Q: What chemical problem does this site on the DUF2190 family protein from Micromonosporaceae pose?

A: It is mostly loops, where small hydrophobic patches sit among acidic side chains and exposed backbone. A binder has to cover the patches while satisfying the polar groups around them. All structures and binding effects here are computed, not measured, and may be mistaken.

Q: The target sequence is: MAKNTVIMWTKSRAMAFTDPAIPQSGDPGRTGQIPAVALTNEDSNGLVTGAEDGTFNLSVKGVDGSGNQAVADGDILYYVDADTPKLSKKTTGVRFGYARAAVSSGATTVIPVEVGY

The starting binder is: SLMGVISVSREFVEAVESGEASEAELDEYADDIARLIVEMKLAGEGPLLSESDKSYLRNAFKAQHDGDYEAAAEHLRRFLAAH

The two are predicted to dock like this:
Amino acid sequence: MAKNTVIMWTKSRAMAFTDPAIPQSGDPGRTGQIPAVALTNEDSNGLVTGAEDGTFNLSVKGVDGSGNQAVADGDILYYVDADTPKLSKKTTGVRFGYARAAVSSGATTVIPVEVGY
Amino acid sequence: SLMGVISVSREFVEAVESGEASEAELDEYADDIARLIVEMKLAGEGPLLSESDKSYLRNAFKAQHDGDYEAAAEHLRRFLAAH
């Protein structure tokens, strides 16, 4: 079980993430348009067990496509491959899930994130 | 394939060392490396990457995402040295 789990998943499968290419347990990621959180490190075949739902503590940045923007509980989060952290309100990313706590404008904060939609 | 991952990794390092590649060009090489890694896993070639290979590659992507292309190249040199 990933140590950042808040609410346990009900859907998981072995997968190779499109991004990140070499995920570690607890990492958010995606397979194409499908968001997930890695529950494990890679096995010898390069696959992780990915949760496609559940709630996990993940790093989120208070930005959108125009600049600094606070995140509110219930806001849609997007995954941007090139960003650190990957999750924010930037709608150019792959839709990831929902924030379950606030992030101040411009801040980077670990918050509960509901994976999937 | 592993050969593809090695080849594009070498191109990235050479591009960094030239001092003439833009960040966009370096990011494109990194995207190609990532895509080739995923492709080799889907083709059943995942076992060809050792745990240290994975560490080198993961650290290279982290550095590249942080904009530290010199560090990314150093991690890729270590990966290449193993092959």
């Amino acid at each position: 079980m990933a140590k950042n789990t808040v609410i346990m998943w009900t859907k998981s499968r072995a997968m190779a993430f499109t991004d990140p290419a070499i995920p570690q347990s607890g990492d958010p990621g995606r397979t194409g348009q499908i968001p997930a959180v890695a529950l494990t490190n890679e096995d010898s075949n390069g696959l992780v067990t990915g949760a496609e739902d559940g709630t996990f503590n993940l790093s989120v940045k208070g930005v959108d496509g125009s600049g600094n923007q606070a995140v509110a509980d219930g806001d849609i989060l997007y995954y941007v491959d090139a960003d650190t952290p990957k999750l924010s309100k930037k709608t150019t990313g792959v839709r990831f899930g929902y924030a379950r706590a606030a992030v101040s404008s411009g801040a980077t904060t670990v918050i509960p994130v509901e994976v999937g939609y | 394939s592993l050969m593809g991952v090695i080849s594009v990794s070498r191109e990235f390092v050479e591009a960094v060392e030239s001092g003439e590649a833009s960040e966009a060009e370096l990011d494109e090489y990194a995207d190609d490396i990532a895509r080739l890694i995923v492709e080799m896993k889907l083709a059943g070639e995942g076992p060809l990457l050792s745990e240290s290979d994975k560490s080198y590659l993961r650290n290279a992507f982290k550095a590249q995402h942080d904009g530290d292309y010199e560090a990314a190249a150093e991690h890729l040199r270590r990966f290449l040295a193993a092959h």

In round 1, binder K41 forms a salt bridge with target E42 and a hydrogen bond to the A21 backbone. Binder G46 grazes target S44 and N45, while binder K54 meets target I22, E42 and the D43 backbone. How would you categorise K41→I + G46→T + K54→L?

A: Strongly affinity-reducing, by prediction, with no reliable pose. Removing both lysines probably leaves target E42 without a charge partner.

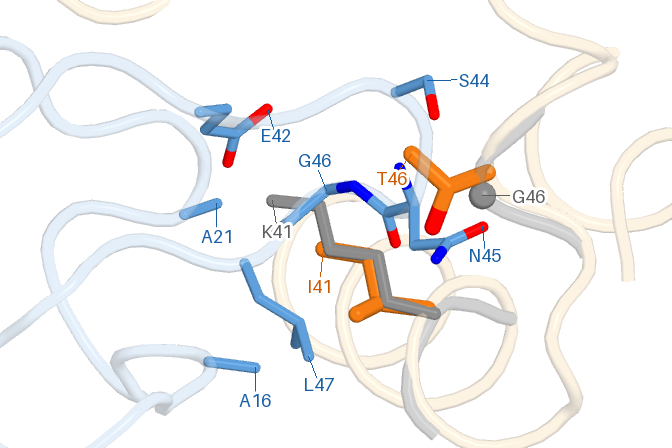
K41→I + G46→T overlaid on the earlier pose near target A21, E42 and N45, with old side chains gray, new ones orange and target residues blue. These views use one predicted model apiece and draw its polar contacts as dashes; only those that persist from model to model count as bonds in the text.

Q: Binder L57 rests on target I22, binder R58 on target Q24, and binder H65 skims the target's D81 loop. Is L57→I + R58→S + H65→L predicted to bind better?

A: No, far worse, and its placement is uncertain. Serine may be too short to reach target Q24, though any of these substitutions could be responsible.

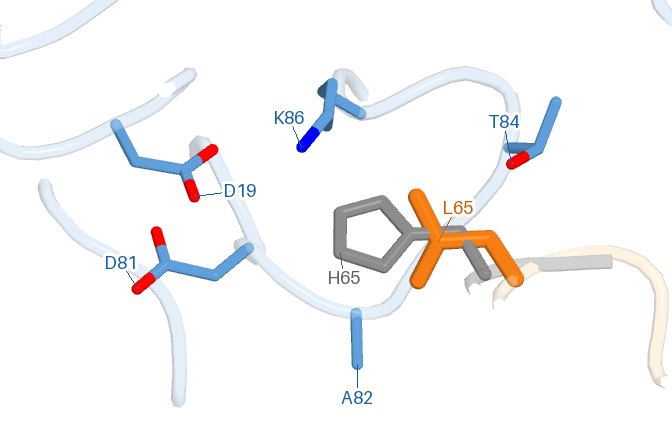
H65→L beside target D19, D81 and K86.

Q: Binder K41 pairs with target E42, and binder P47 brushes target S44 and N45. Does K41→R + P47→V enhance binding?

A: No, predicted binding falls sharply, with no settled pose. Arginine keeps the charge, so its bulkier tip or the loss of proline's rigidity may be the problem.

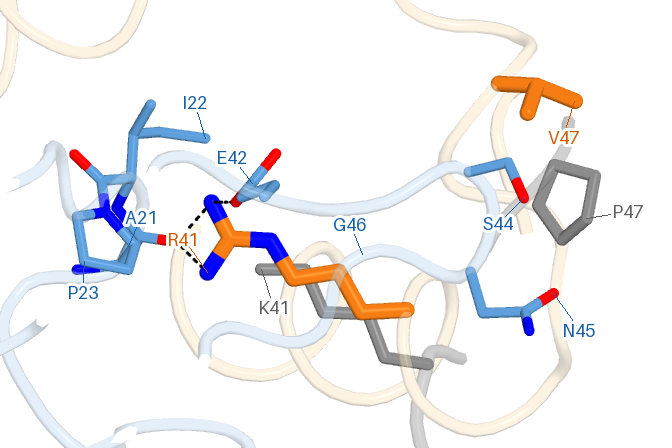
K41→R + P47→V near target A21, E42 and N45.

Q: What happens with G46→A + K54→F + H65→K? Binder G46 and H65 touch the target only lightly, while binder K54 bridges to target E42.

A: Binding is predicted to get much weaker, and no dependable complex emerges. Phenylalanine cannot reproduce the lysine's polar bonds, which is one possible cause.

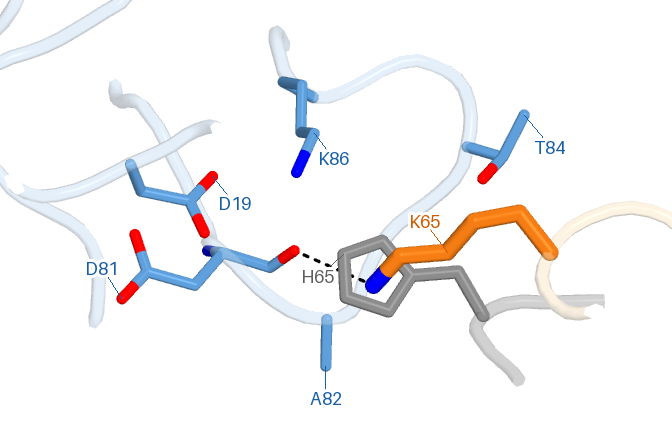
H65→K beside target D19, D81 and K86.

Q: Binder I37 covers target A21 and I22, and binder G46 lies at the edge of target N45. Does I37→L + G46→V compromise binding?

A: Yes, severely in the prediction, which leaves the pose unresolved. Leucine's different branching might fit the patch poorly, or valine might strain the binder's loop.

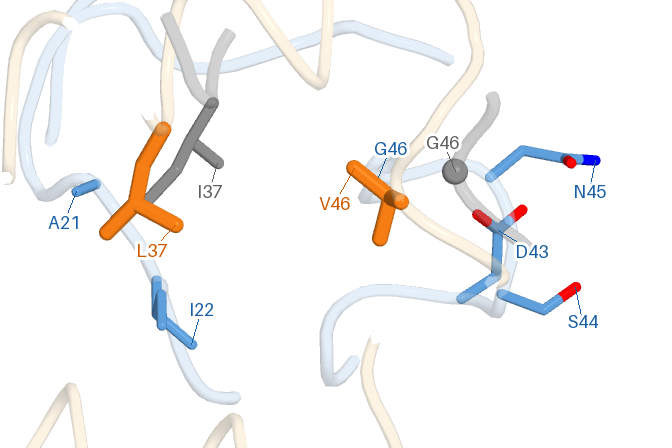
I37→L + G46→V near target A21, I22 and N45.

Q: Binder I37 and K54 both touch target I22, and binder R58 leans on target Q24. Categorise I37→K + K54→Y + R58→M.

A: Heavily affinity-reducing, as modelled, without a trustworthy pose. It puts a charge at the hydrophobic patch and removes charges near acidic groups, both plausibly costly.

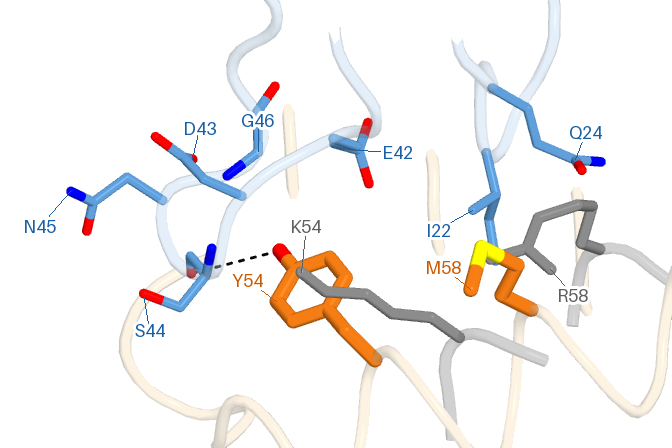
K54→Y + R58→M near target I22, Q24 and E42.

Q: Binder S1 has no steady contact, K41 pairs with target E42, and H65 grazes target D81. Is S1→D + K41→Q + H65→Q the better binder?

A: No, it is predicted to be far worse, with no clear placement. Glutamine can donate hydrogen bonds but cannot replace lysine's salt bridge, which may matter here.

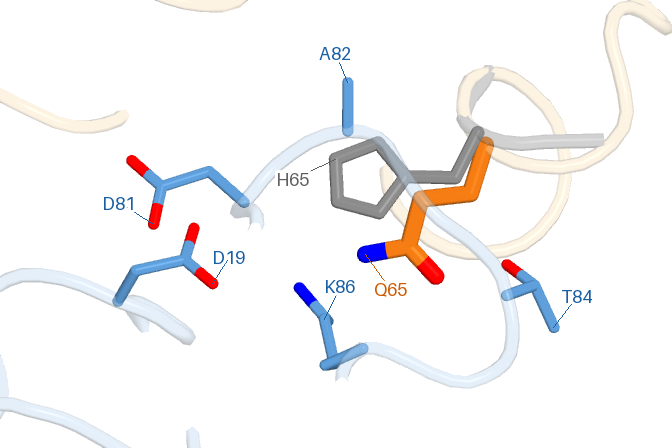
H65→Q overlaid on the earlier pose near target D19, D81 and K86.

Q: Does K41→I + G46→H enhance binding? Binder K41 bonds to target A21 and E42, and binder G46 skims target N45.

A: No, computed binding drops steeply and the pose is undefined. Binder K54 remains, so it apparently cannot sustain this variant without K41, although histidine may contribute to the loss.

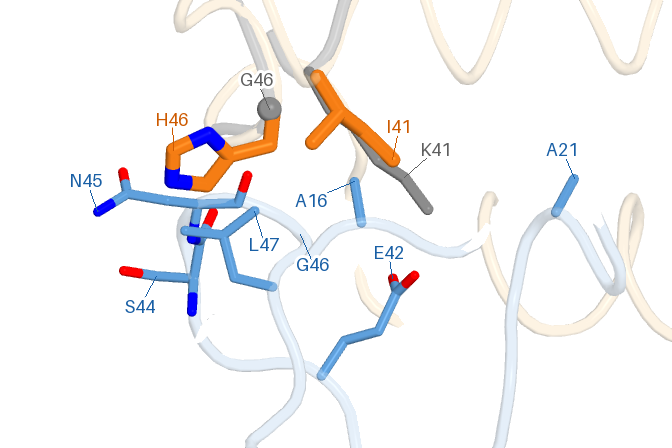
K41→I + G46→H overlaid on the earlier pose near target A21, E42 and N45.

Q: Binder I37 sits against target A21 and I22, and binder R58 against target Q24. What happens with I37→F + R58→S?

A: Expected binding gets much weaker, again without a credible pose. The ring may crowd the patch, but R58→S also appeared in round 2 and is equally suspect.

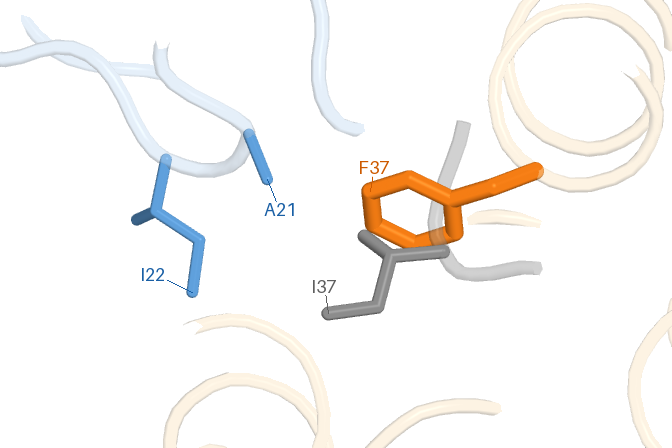
I37→F beside target A21 and I22.

Q: Binder K54 and L57 share target I22, with the lysine also reaching target E42 and D43. Does K54→H + L57→F compromise binding?

A: Yes, the predicted loss is large, and the binder finds no firm position. Histidine is shorter than lysine and usually neutral, and the new rings may crowd each other.

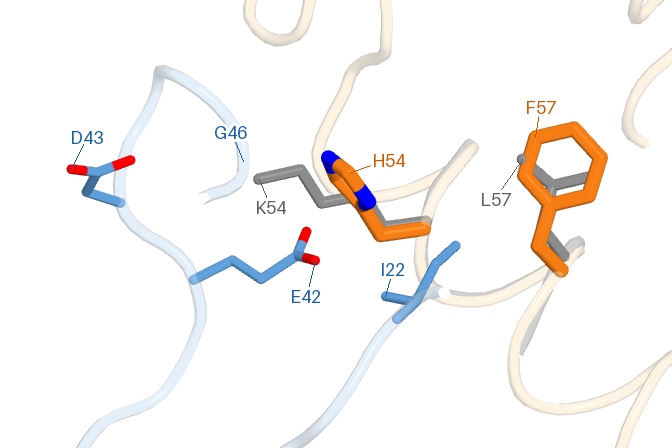
K54→H + L57→F overlaid on the earlier pose near target I22, E42 and D43.

Q: Binder V38 and F61 both contact target A21. Categorise V38→W + F61→L.

A: Affinity-enhancing, by prediction, so this becomes the current lead. Binder W38 lies against target A16 and T18 and hydrogen-bonds to the A16 backbone, while binder L61 only grazes target A21. Binder K41 gains contact with target A16, and H65 with target D81, though I37 leaves target A21. The broad indole probably covers surface that valine cannot reach, but neither substitution is tested alone.

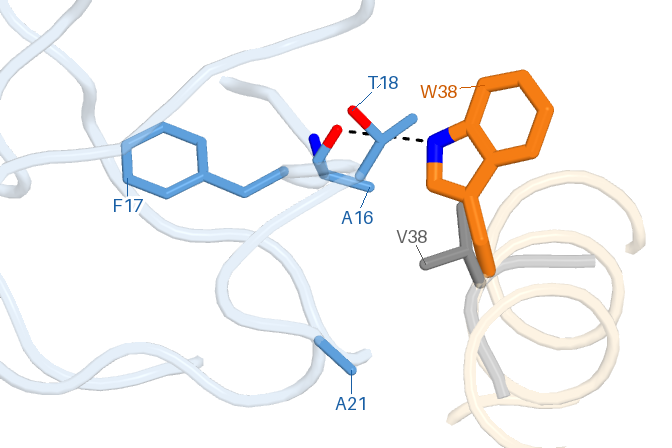
V38→W beside target A16, F17, T18 and A21.

Q: In the current lead, binder G46 brushes target N45, L57 rests on target I22, and K62 skims target T84. Is G46→A + L57→M + K62→Q predicted to bind better?

A: Yes, and it becomes the current lead. Binder A46 nestles against target N45, M57 keeps target I22, and Q62 hydrogen-bonds to target T84. Binder W38 loses its backbone bond but gains contact with target F17, whose backbone now bonds to binder K41. The added methyl and the amide's hydrogen bond may both help. G46→A also appeared in round 4, so its company evidently matters.

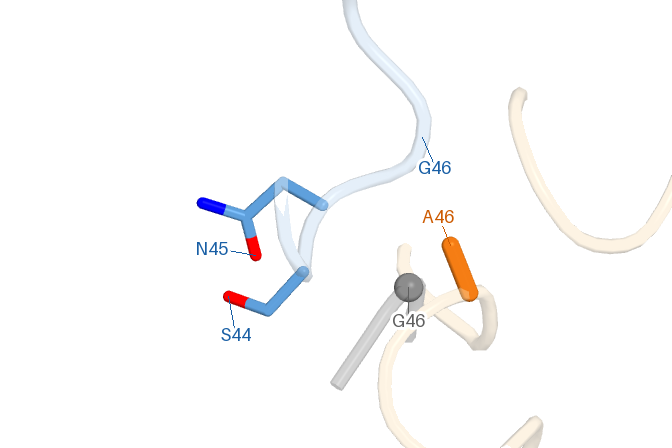
G46→A beside target S44, N45 and G46.

Q: Binder I37 now touches target A21, and Q62 bonds to target T84. Binder R58 hydrogen-bonds to target Q24 and the I22 backbone and pairs with D27. Does I37→V + R58→Y + Q62→R enhance binding?

A: No, predicted binding is greatly reduced. Binder V37 still touches target A21, but Y58 lies against target I22 and Q24 without arginine's polar bonds, and R62 finds no steady partner. Those lost bonds likely explain much of the drop.

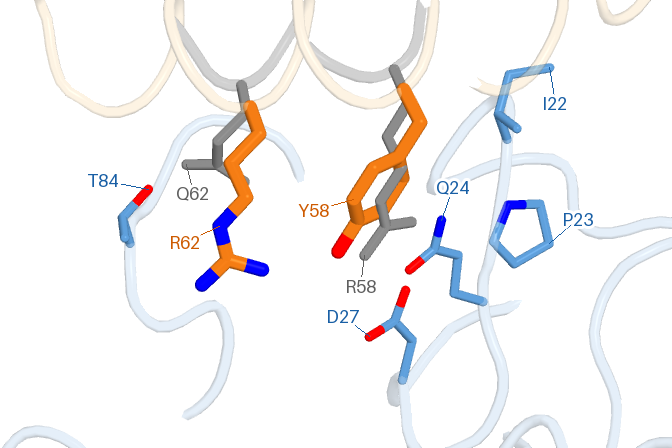
R58→Y + Q62→R near target I22, Q24, D27 and T84.

Q: Binder A34 grazes target A21, while binder K41 and K54 both pair with target E42. What happens with A34→L + K41→Y + K54→Y?

A: Modelled binding gets far weaker, with no convincing pose. As in round 1, target E42 loses both positive partners, and the extra bulk may also interfere.

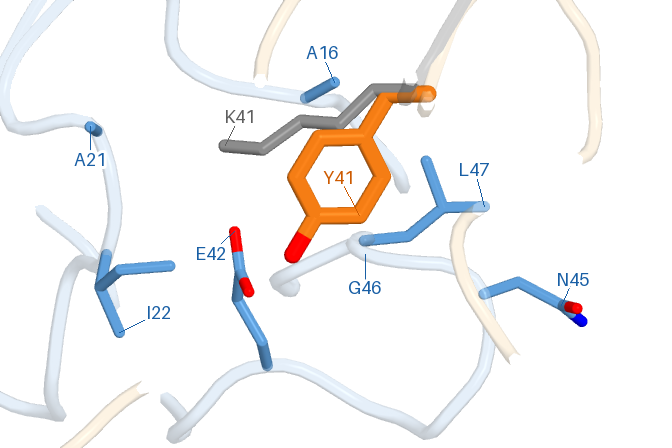
K41→Y overlaid on the earlier pose near target A16, A21 and E42.

Q: Binder A46 contacts target N45, and binder K54 meets target I22, E42 and D43. Does A46→F + K54→L compromise binding relative to the current lead?

A: Yes, it is predicted to do so badly. Binder F46 covers target N45 and G46, but L54 loses the lysine's polar bonds and hardly reaches target I22. Binder Q62 also lets go of target T84. Since the ring finds contacts, losing the lysine seems the likelier cause.

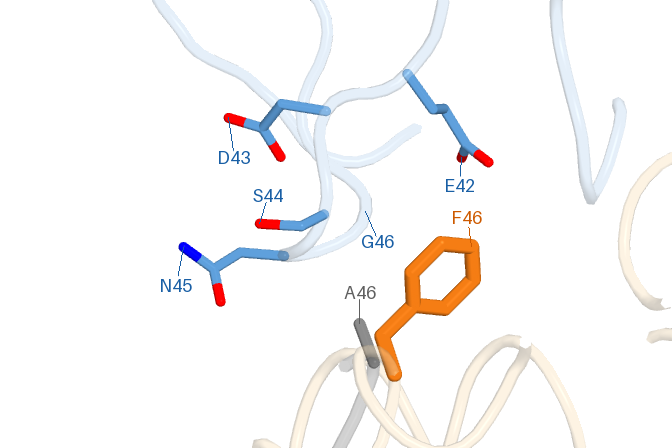
A46→F beside target E42, N45 and G46.

Q: Binder K41 bonds to target E42 and the F17 and A21 backbone, and binder H65 rests on target A82. Categorise K41→E + H65→F.

A: Sharply affinity-reducing in the prediction, with no reliable placement. Glutamate would probably repel target E42, and it cannot donate hydrogen bonds to backbone carbonyls.

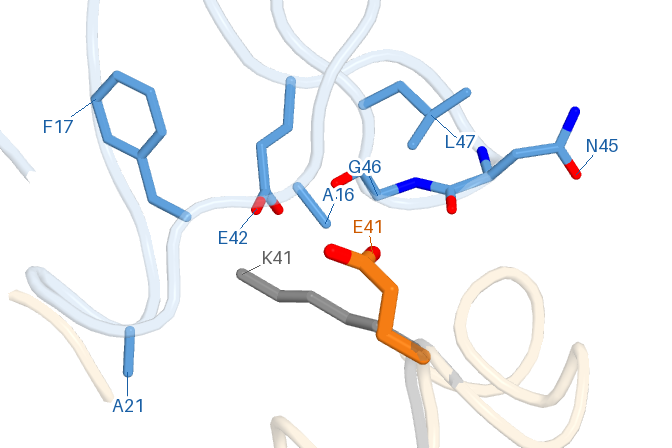
K41→E overlaid on the earlier pose near target F17, A21 and E42.

Q: Binder A46 touches target N45, and binder M57 touches target I22. Is A46→Y + M57→L the better binder?

A: Yes, it is predicted better and becomes the current lead. Binder Y46 spreads over target E42, N45 and G46 and hydrogen-bonds to E42, while the restored L57 only brushes target I22. Binder K54 loses its salt bridge, K41 trades the target's F17 backbone for that of G46, and I37 shifts from target A21 to I22. Tyrosine plausibly suits this loop by combining a flat surface with a hydroxyl. Round 15 does not isolate that hydroxyl, since it also replaced K54.

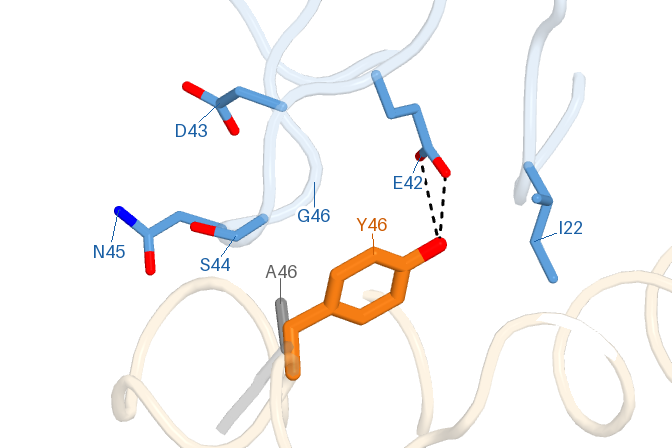
A46→Y beside target E42, N45 and G46.

Q: Binder K41 bonds to target A21, G46 and E42. Binder P47 grazes target S44 and N45, and binder L57 grazes target I22. Does K41→E + P47→I + L57→F enhance binding?

A: No, computed binding is far weaker, and the pose is unresolved. Reversing the charge next to target E42 is again the likeliest cause, though the other substitutions may add to it.

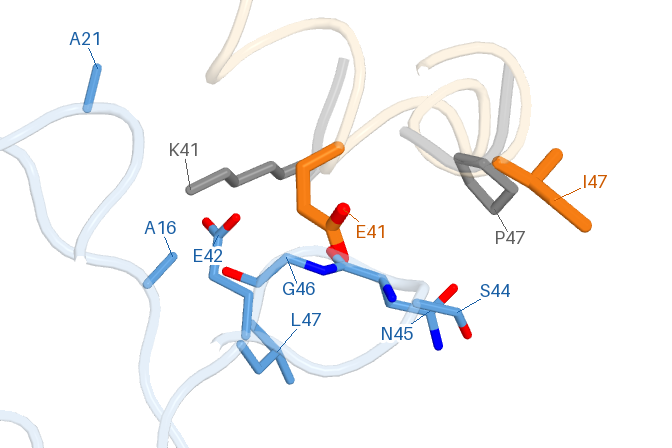
K41→E + P47→I overlaid on the earlier pose near target A21, E42 and N45.

Q: Which design is best overall?

A: The round 17 design, which carries V38→W + G46→Y + F61→L + K62→Q relative to the start. It is predicted to bind far better, and its modelled interface is confident.

Its sequence is: SLMGVISVSREFVEAVESGEASEAELDEYADDIARLIWEMKLAGEYPLLSESDKSYLRNALQAQHDGDYEAAAEHLRRFLAAH

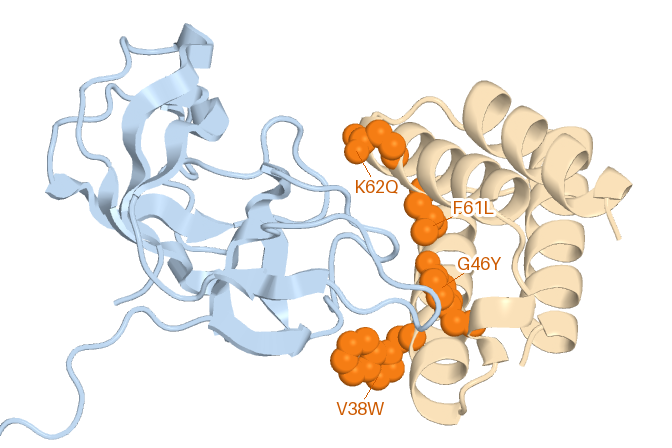
The final complex, with the target pale blue, the binder pale orange and side chains that differ from the start as orange spheres.

Q: What does this target want from a binder?

A: The predictions favor hydrophobic cover edged with hydrogen-bond donors. Binder I37 and the long side chains of K54 and R58 gather around target I22, and a broad aromatic, W38, covers target A16, F17 and T18. Binder K41 supplies positive charge to target E42 and bonds to nearby backbone, while Y46 offers the same loop a ring and a hydroxyl. Polar binder residues hold the other edge, with Q62 and D66 bonding to target T84, and H65 to the target's D81 backbone.

The predictions disfavor removing or reversing the charge at binder K41, and even arginine fares poorly in its one pairing. Every variant replacing binder I37, K54, R58 or H65 also scores much worse for predicted binding. Because substitutions always come in groups, these are positions to treat cautiously, with no single one shown to be indispensable.